Side-chain requirements for a minibinder against a carboxymuconolactone decarboxylase-like protein

A surface that interleaves hydrophobic and charged side chains poses a chemical problem: a binder must cover the nonpolar groups without stripping water from charges it cannot pair. The largely helical site on the carboxymuconolactone decarboxylase-like domain-containing protein from the Nitrospinae/Tectomicrobia group is such a surface.

Target sequence: MQKPPFIEALEKNAPELLPDAAKNVDFLNADTALPAKVKLLMAAMVDAIKSHPDGVKALVGMARQKGASEDEIKDTLRVVLAMDGMPGFVTATAAYQ

Starting 63-residue minibinder: SGWSKSSLLILAVMLYDYSGNEDAAELIRDVDNAEDDDEAYDILIEFLEEHGMDKLAEEVKSR

Predicted complex (target, then binder):
Amino acid sequence: MQKPPFIEALEKNAPELLPDAAKNVDFLNADTALPAKVKLLMAAMVDAIKSHPDGVKALVGMARQKGASEDEIKDTLRVVLAMDGMPGFVTATAAYQ
Amino acid sequence: SGWSKSSLLILAVMLYDYSGNEDAAELIRDVDNAEDDDEAYDILIEFLEEHGMDKLAEEVKSR
Repeated sequence: MQKPPFIEALEKNAPELLPDAAKNVDFLNADTALPAKVKLLMAAMVDAIKSHPDGVKALVGMARQKGASEDEIKDTLRVVLAMDGMPGFVTATAAYQ
Repeated sequence: SGWSKSSLLILAVMLYDYSGNEDAAELIRDVDNAEDDDEAYDILIEFLEEHGMDKLAEEVKSR
């Protein structure tokens, strides 16, 4: 199996720029300036726009665990529909899978 | 480990977003379906090592 090409390039040429995965995970999962549920829904919108339905399902599920209501999830999907249209919106419906 | 299942799931999503690789999409599903933190950890570590991401695997193990 192949490691992602960008990881290989960073490991070879600029290892100090590899993402600090633990810190990024902790940031998304914590209440900071924004509640964790809000940041997780924002991340789910990014995945919807990128056509990553498995990411949408996972991130919305985690947002629910952090207290996101179904109305808050609907608002998130409406933002995707408003800004990206049907392609992002179709992917965003993975929130209900 | 010092990782919860939810934290490992976020990491799996980040790996998918970084690569766009369908193997990473399967990782998300496998971690999400894990029964507990230890199973999720083992799934994630095995994925990293099988894909040659040894530095990231060591970062995860060091927590």

All structures and effects on binding described here are computed, not measured. Each mutant is made from the best design so far, initially the starting sequence.

The first mutant is I10M+Y16W+R63K. In binder helix 1, I10 nestles among target V25, L28, N29, L40 and M62, and Y16 rests on target H52; the binder's terminal R63 pairs with target D26. Carrying these edits, the binder forms a weaker predicted interaction than the starting design. No reliable pose emerges, so a poorer fit of flexible methionine is only one possible cause.

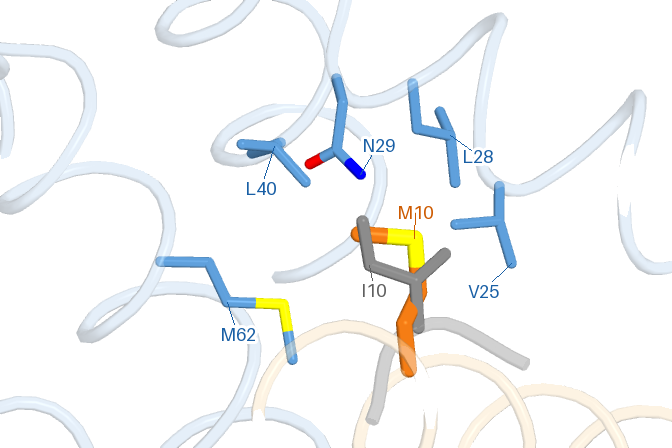
I10M is shown with the old side chain in gray, the new in orange, and target V25, L28, N29, L40 and M62 in blue. The close-ups each come from a single predicted structure, whose polar contacts are dashed; the text goes by what most predictions agree on, which may be fewer bonds.

In M14K+R29K+G52Y, the original methionine touches target N24 and V25, the helix 2 arginine forms a salt bridge with target D54, and the loop glycine's backbone hydrogen-bonds to target K3. Predicted binding is greatly diminished. The new geometry is uncertain, but burying a lysine charge beside valine is plausibly costly.

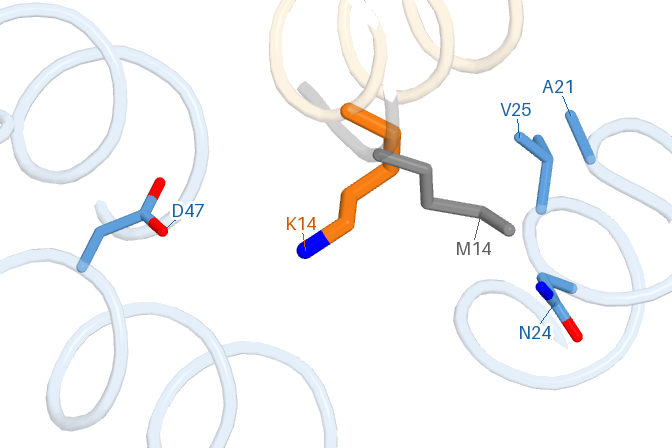
M14K is shown with target A21, N24, V25 and D47.

I10Y+D17N+R29H revisits binder I10 and R29 and also replaces D17, which hydrogen-bonds to target K50 and H52 close to the like-charged D47. This mutant behaves in the model as a severely compromised binder. It has no dependable placement, though disturbed hydrophobic packing and loss of the salt bridge could both contribute.

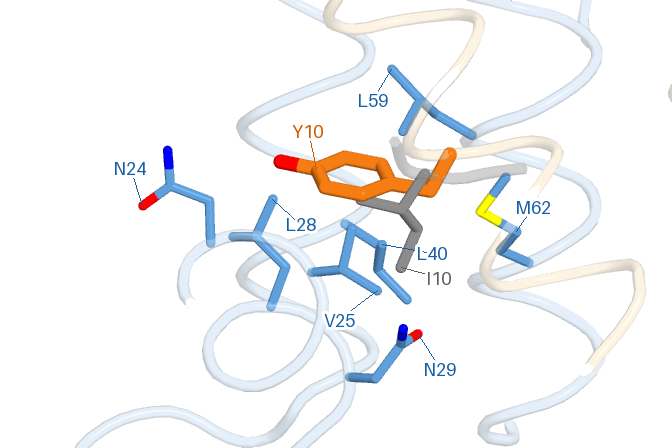
I10Y is shown with target V25, L28, L40 and M62.

D17G+S19D+E59I replaces binder D17 at target K50 and H52, S19 against target P4, and E59 near target D20. The complex is predicted to bind less tightly than the starting design. Its contacts cannot be assigned; glycine may destabilize helix 1, outweighing any relief of charge repulsion.

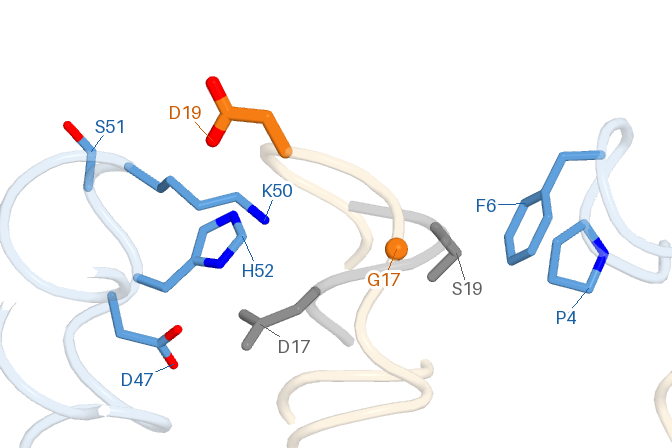
D17G and S19D are laid onto the earlier pose beside target P4, D47, K50 and H52.

In S6L+I28K+H51Y, the serine grazes target N29, M62 and Q65, the isoleucine lies against target D54, and the helix 3 histidine meets target M1. This mutant is expected to bind less tightly than the starting design. Without a trustworthy pose, the loss remains unexplained.

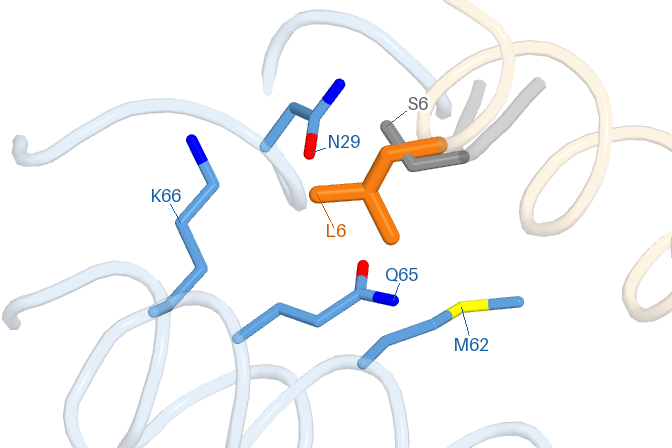
S6L is shown with target N29, M62 and Q65.

L9W+I10W+R63Y puts aromatic rings at binder L9, which covers target A58 and M62, at I10 beside it, and at R63, the partner of target D26. Predicted binding is about unchanged, and the starting design stays. The pose shifts: W9 retains target A58, W10 meets target V25 and L59, and Y63 contacts target P19 and K23 while hydrogen-bonding to D20. New contacts apparently offset those surrendered, so bulk can be accommodated here in a different arrangement.

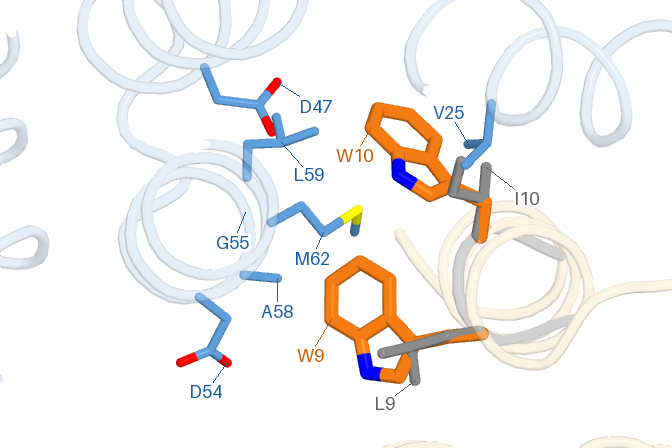
I10W and L9W are shown with target V25, A58, L59 and M62, the old binder laid onto the new pose.

In Y16H+Y18W+K55F, binder Y16 touches target H52, Y18 covers target F6 and P19, and K55 in helix 4 only brushes target E11, P15 and L18. The modelled interaction is stronger, and all three edits are carried forward. H16 and W18 keep the same partners, while F55 settles on target L18 and P19 and binder E59 gains contacts with target A21 and A22. Phenylalanine probably suits this nonpolar patch better than lysine, although its effect is not isolated.

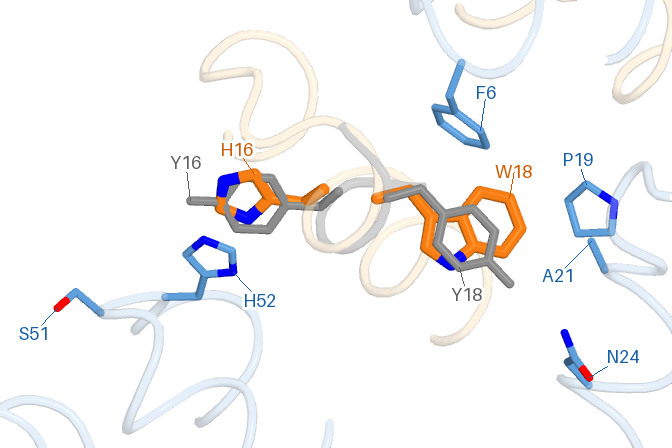
Y18W and Y16H are shown with target F6, P19 and H52.

H16M+F55N+E59D alters the histidine on target H52, the phenylalanine on target L18 and P19, and the glutamate bonded to the target backbone at A21 and A22. Computed binding is diminished relative to the best design so far. M16 still touches target H52, but N55 turns to hydrogen-bond with target E11 and the shorter D59 finds no steady partner. Helix 4 seems to lose its hold.

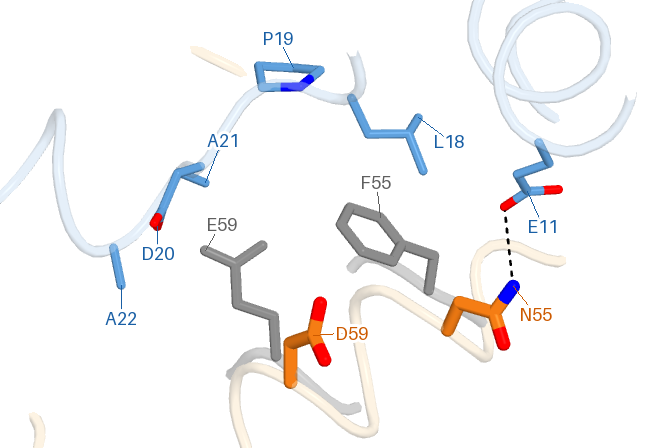
E59D and F55N are shown with target E11, L18, P19, A21 and A22.

W18Y+F55K+E59R restores two starting residues at positions flanking target P19 and reverses the binder charge near target D20. The mutant behaves as a compromised binder in the prediction. Y18 keeps target F6 and P19, K55 lies against target E11, and R59 scarcely reaches the surface. Opposite charges yield no salt bridge here, and presumably cannot replace the lost packing.

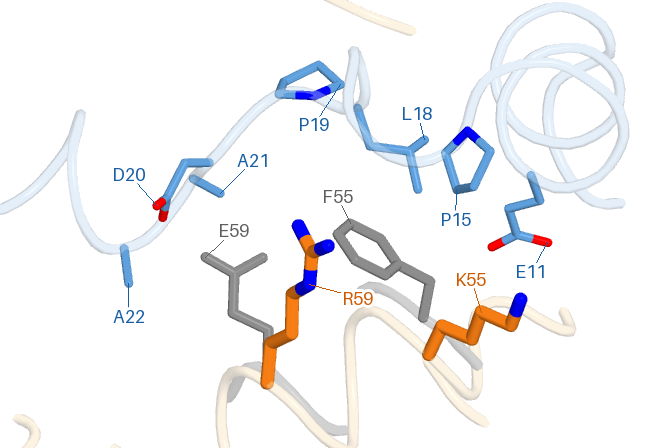
E59R and F55K are shown with target E11, L18, P19 and D20.

S6D+S7G+S19T changes three helix 1 serines: S6 skims target M62 and Q65, S7 hydrogen-bonds to target N29, and S19 now lightly touches target P4. The complex is predicted to bind far more tightly, and this becomes the best design so far. D6 rests on target M62, T19 covers target M1 and P4, and binder D23 also reaches M1, while G7 gives up the hydrogen bond. Threonine's extra methyl group may improve packing, and glycine may let the helix seat more comfortably.

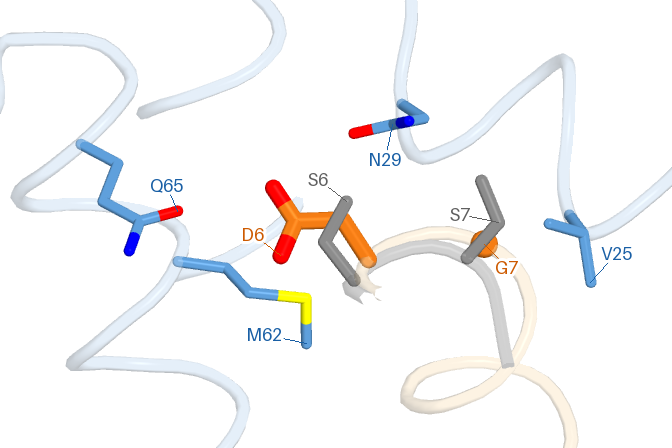
S6D and S7G are shown with target V25, N29, M62 and Q65.

In F47Y+H51F+A57L, binder F47 and H51 both touch target M1, H51 also bonds to the target backbone, and A57 has no steady partner. The mutant is expected to bind about as well as the best design so far and is not retained. F51 covers target M1 and Q2, but Y47 disengages and L57 stays clear, suggesting an even trade of contacts.

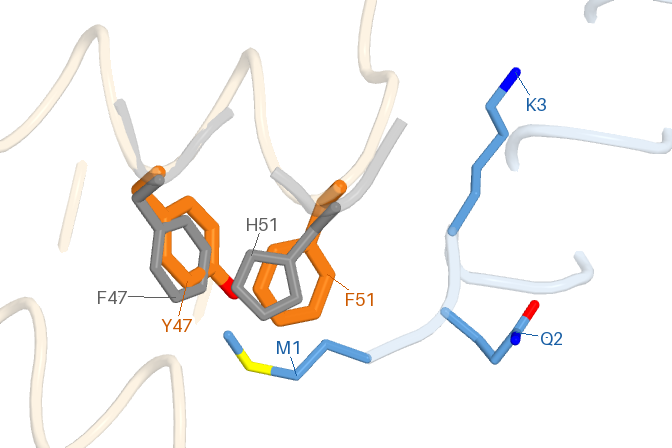
H51F and F47Y are shown with target M1, Q2 and K3.

G7S+D17E+F55Q replaces the glycine facing target V25 and N29, the aspartate bonded to target H52, and the phenylalanine now covering target I7, L18 and P19. The binder is greatly impaired in predicted binding. S7 regains its hydrogen bond and E17 forms a salt bridge with target K50, yet Q55 hardly touches the target and binder I10 loses target L28. The polar gains appear insufficient to pay for lost hydrophobic burial.

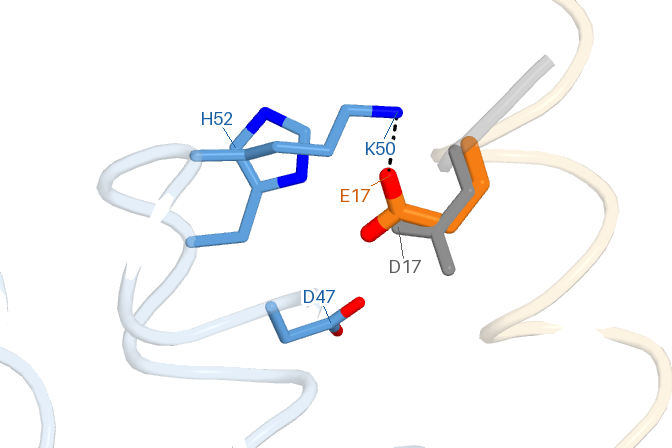
D17E is shown with target D47, K50 and H52.

H16Y+D17N+I28V edits both binder residues at target H52 and the isoleucine on target D54. The predicted interaction roughly matches that of the best design so far, which is kept. Y16 and V28 preserve their partners, and N17 hydrogen-bonds to target D47 as well as H52. Removing the like-charge pairing brings no net gain in this combination, hinting that it costs little.

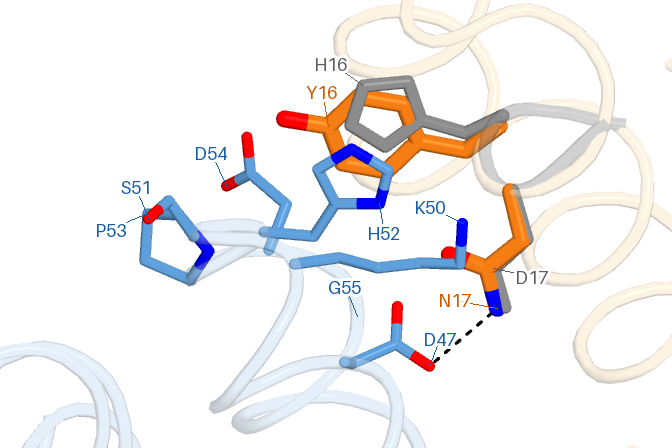
D17N and H16Y are shown with target D47, K50 and H52.

In V13T+H16Y+I28Y, the valine sits against target G55 and L59, the histidine against target H52, and the isoleucine against target D54. Modelled binding is sharply diminished, with no well-defined pose. Since Y16 is tolerated in the preceding mutant, suspicion falls on a buried hydroxyl at binder position 13 or crowding at position 28.

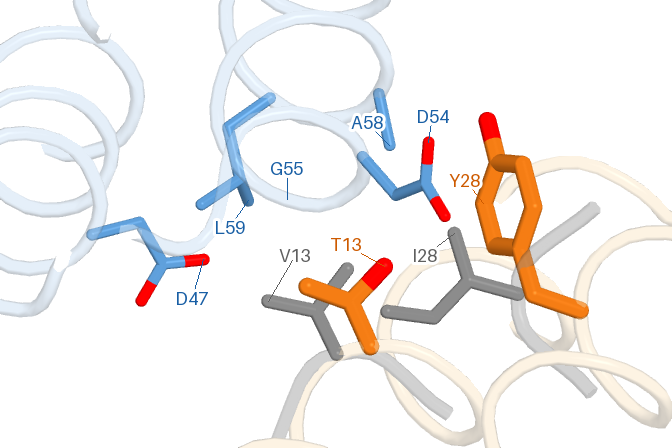
V13T and I28Y are shown with target D54, G55, A58 and L59.

I28V+D32N+H51T changes the isoleucine on target D54, a helix 2 aspartate without a steady contact, and the histidine at target M1 and K3. The mutant behaves as an improved binder in the model, and its edits are carried forward. V28 keeps target D54, N32 reaches target A58, and T51 retains both the M1 packing and the backbone bond to K3. Removing a negative charge in the neighborhood of target D54 may help, though the edits cannot be separated.

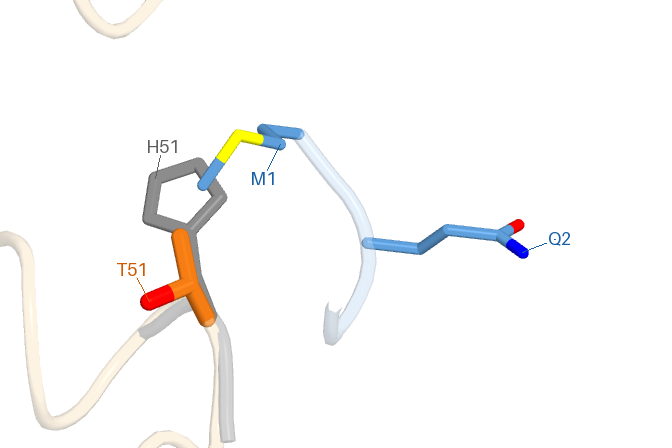
H51T is shown with target M1 and Q2.

I10L+V13F+L56F exchanges hydrophobic residues: I10 in the cluster around target L28, V13 on target G55 and L59, and L56 at the edge of target A21. The complex is predicted to bind far less tightly than the new best design so far. No convincing pose is found; phenylalanine may be too large for the close approach to target G55.

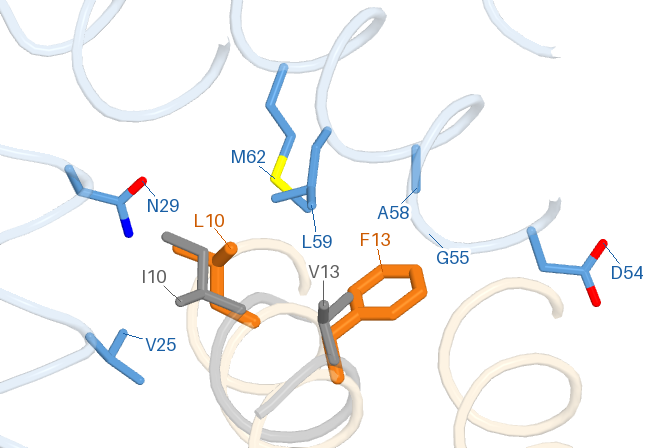
I10L and V13F are shown with target V25, G55, L59 and M62.

In G7S+L9F+D54E, the glycine faces target V25 and N29, the leucine covers target A58 and M62, and the binder's own D54 makes no lasting contact. The mutant is expected to bind much less tightly. S7 again bonds to target N29, F9 keeps leucine's partners and E54 remains free, but binder I10 loses target L28, N29 and L40. Larger neighbors may lever it out of its cluster.

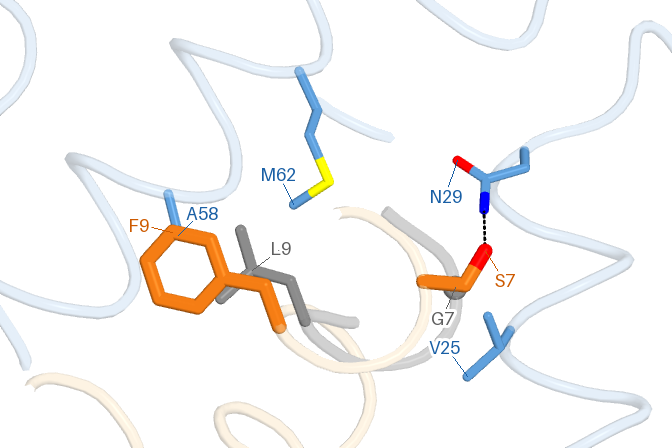
L9F and G7S are shown with target V25, N29, A58 and M62.

H16L+D17Y+F55V replaces the polar pair at target H52 and the ring on target I7, L18 and P19. Carrying these edits, the binder is strongly impaired in computed binding. L16 still touches target H52, Y17 meets target V46 and K50 without the H52 hydrogen bond, and V55 contacts only target E11. Both the missing bond and the uncovered patch are plausible causes.

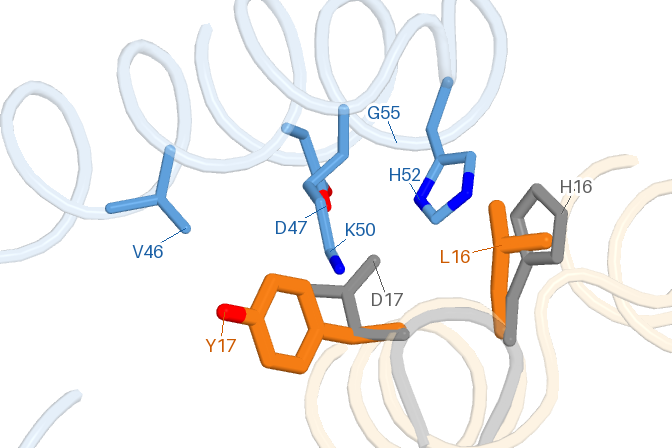
D17Y and H16L are shown with target V46, K50 and H52.

R29Y+F55Y+R63L changes the arginines paired with target D54 and D26 and the phenylalanine on target I7, L18 and P19. The predicted interaction is far weaker than that of the best design so far. Y55 keeps target I7 and L18 and bonds to the P19 backbone, whereas Y29 and L63 make only glancing contact. Loss of both salt bridges is the likeliest explanation.

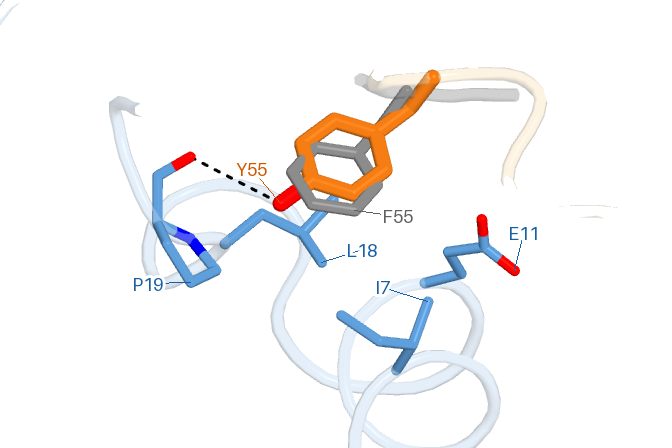
F55Y is shown with target I7, E11, L18 and P19.

The best design overall carries S6D+S7G+Y16H+Y18W+S19T+I28V+D32N+H51T+K55F. Its interface is confidently modelled, and it is predicted to bind far better than the start.

Final sequence: SGWSKDGLLILAVMLHDWTGNEDAAELVRDVNNAEDDDEAYDILIEFLEETGMDFLAEEVKSR

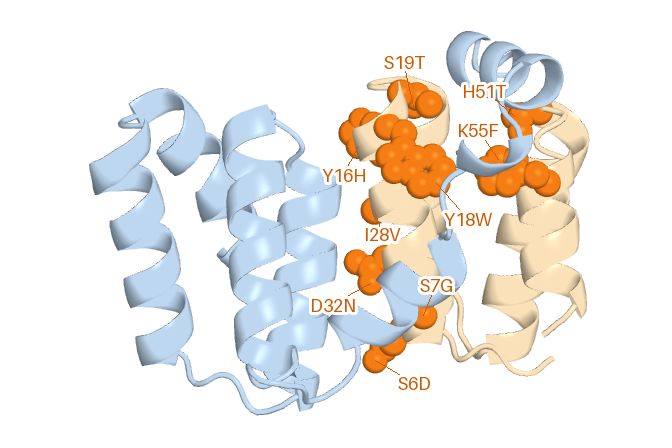
The final complex is shown with the target in pale blue, the binder in pale orange, and side chains that differ from the start as orange spheres.

The predictions favor a closely fitted hydrophobic face on binder helix 1, with L9, I10, V13 and M14 covering the target surface around V25, L28, L59 and M62. Glycine is preferred at binder position 7, since both mutants restoring serine lose some I10 packing. Binder W18 and F55 supply aromatic cover for target F6, I7, L18 and P19, while threonines at binder positions 19 and 51 suit the target's amino terminus. Around these contacts, the favored binder has a short hydrogen-bonding residue at 17, a small aliphatic one at 28, a neutral amide at 32, and arginines at 29 and 63 facing target D54 and D26.

Because the edits come in groups, each preference remains an inference. Taken together, the predictions argue against polar or bulky residues at binder position 13, charge at 14, small or polar replacements at 55, removing both arginines, and gaining a hydrogen bond at the expense of nonpolar packing.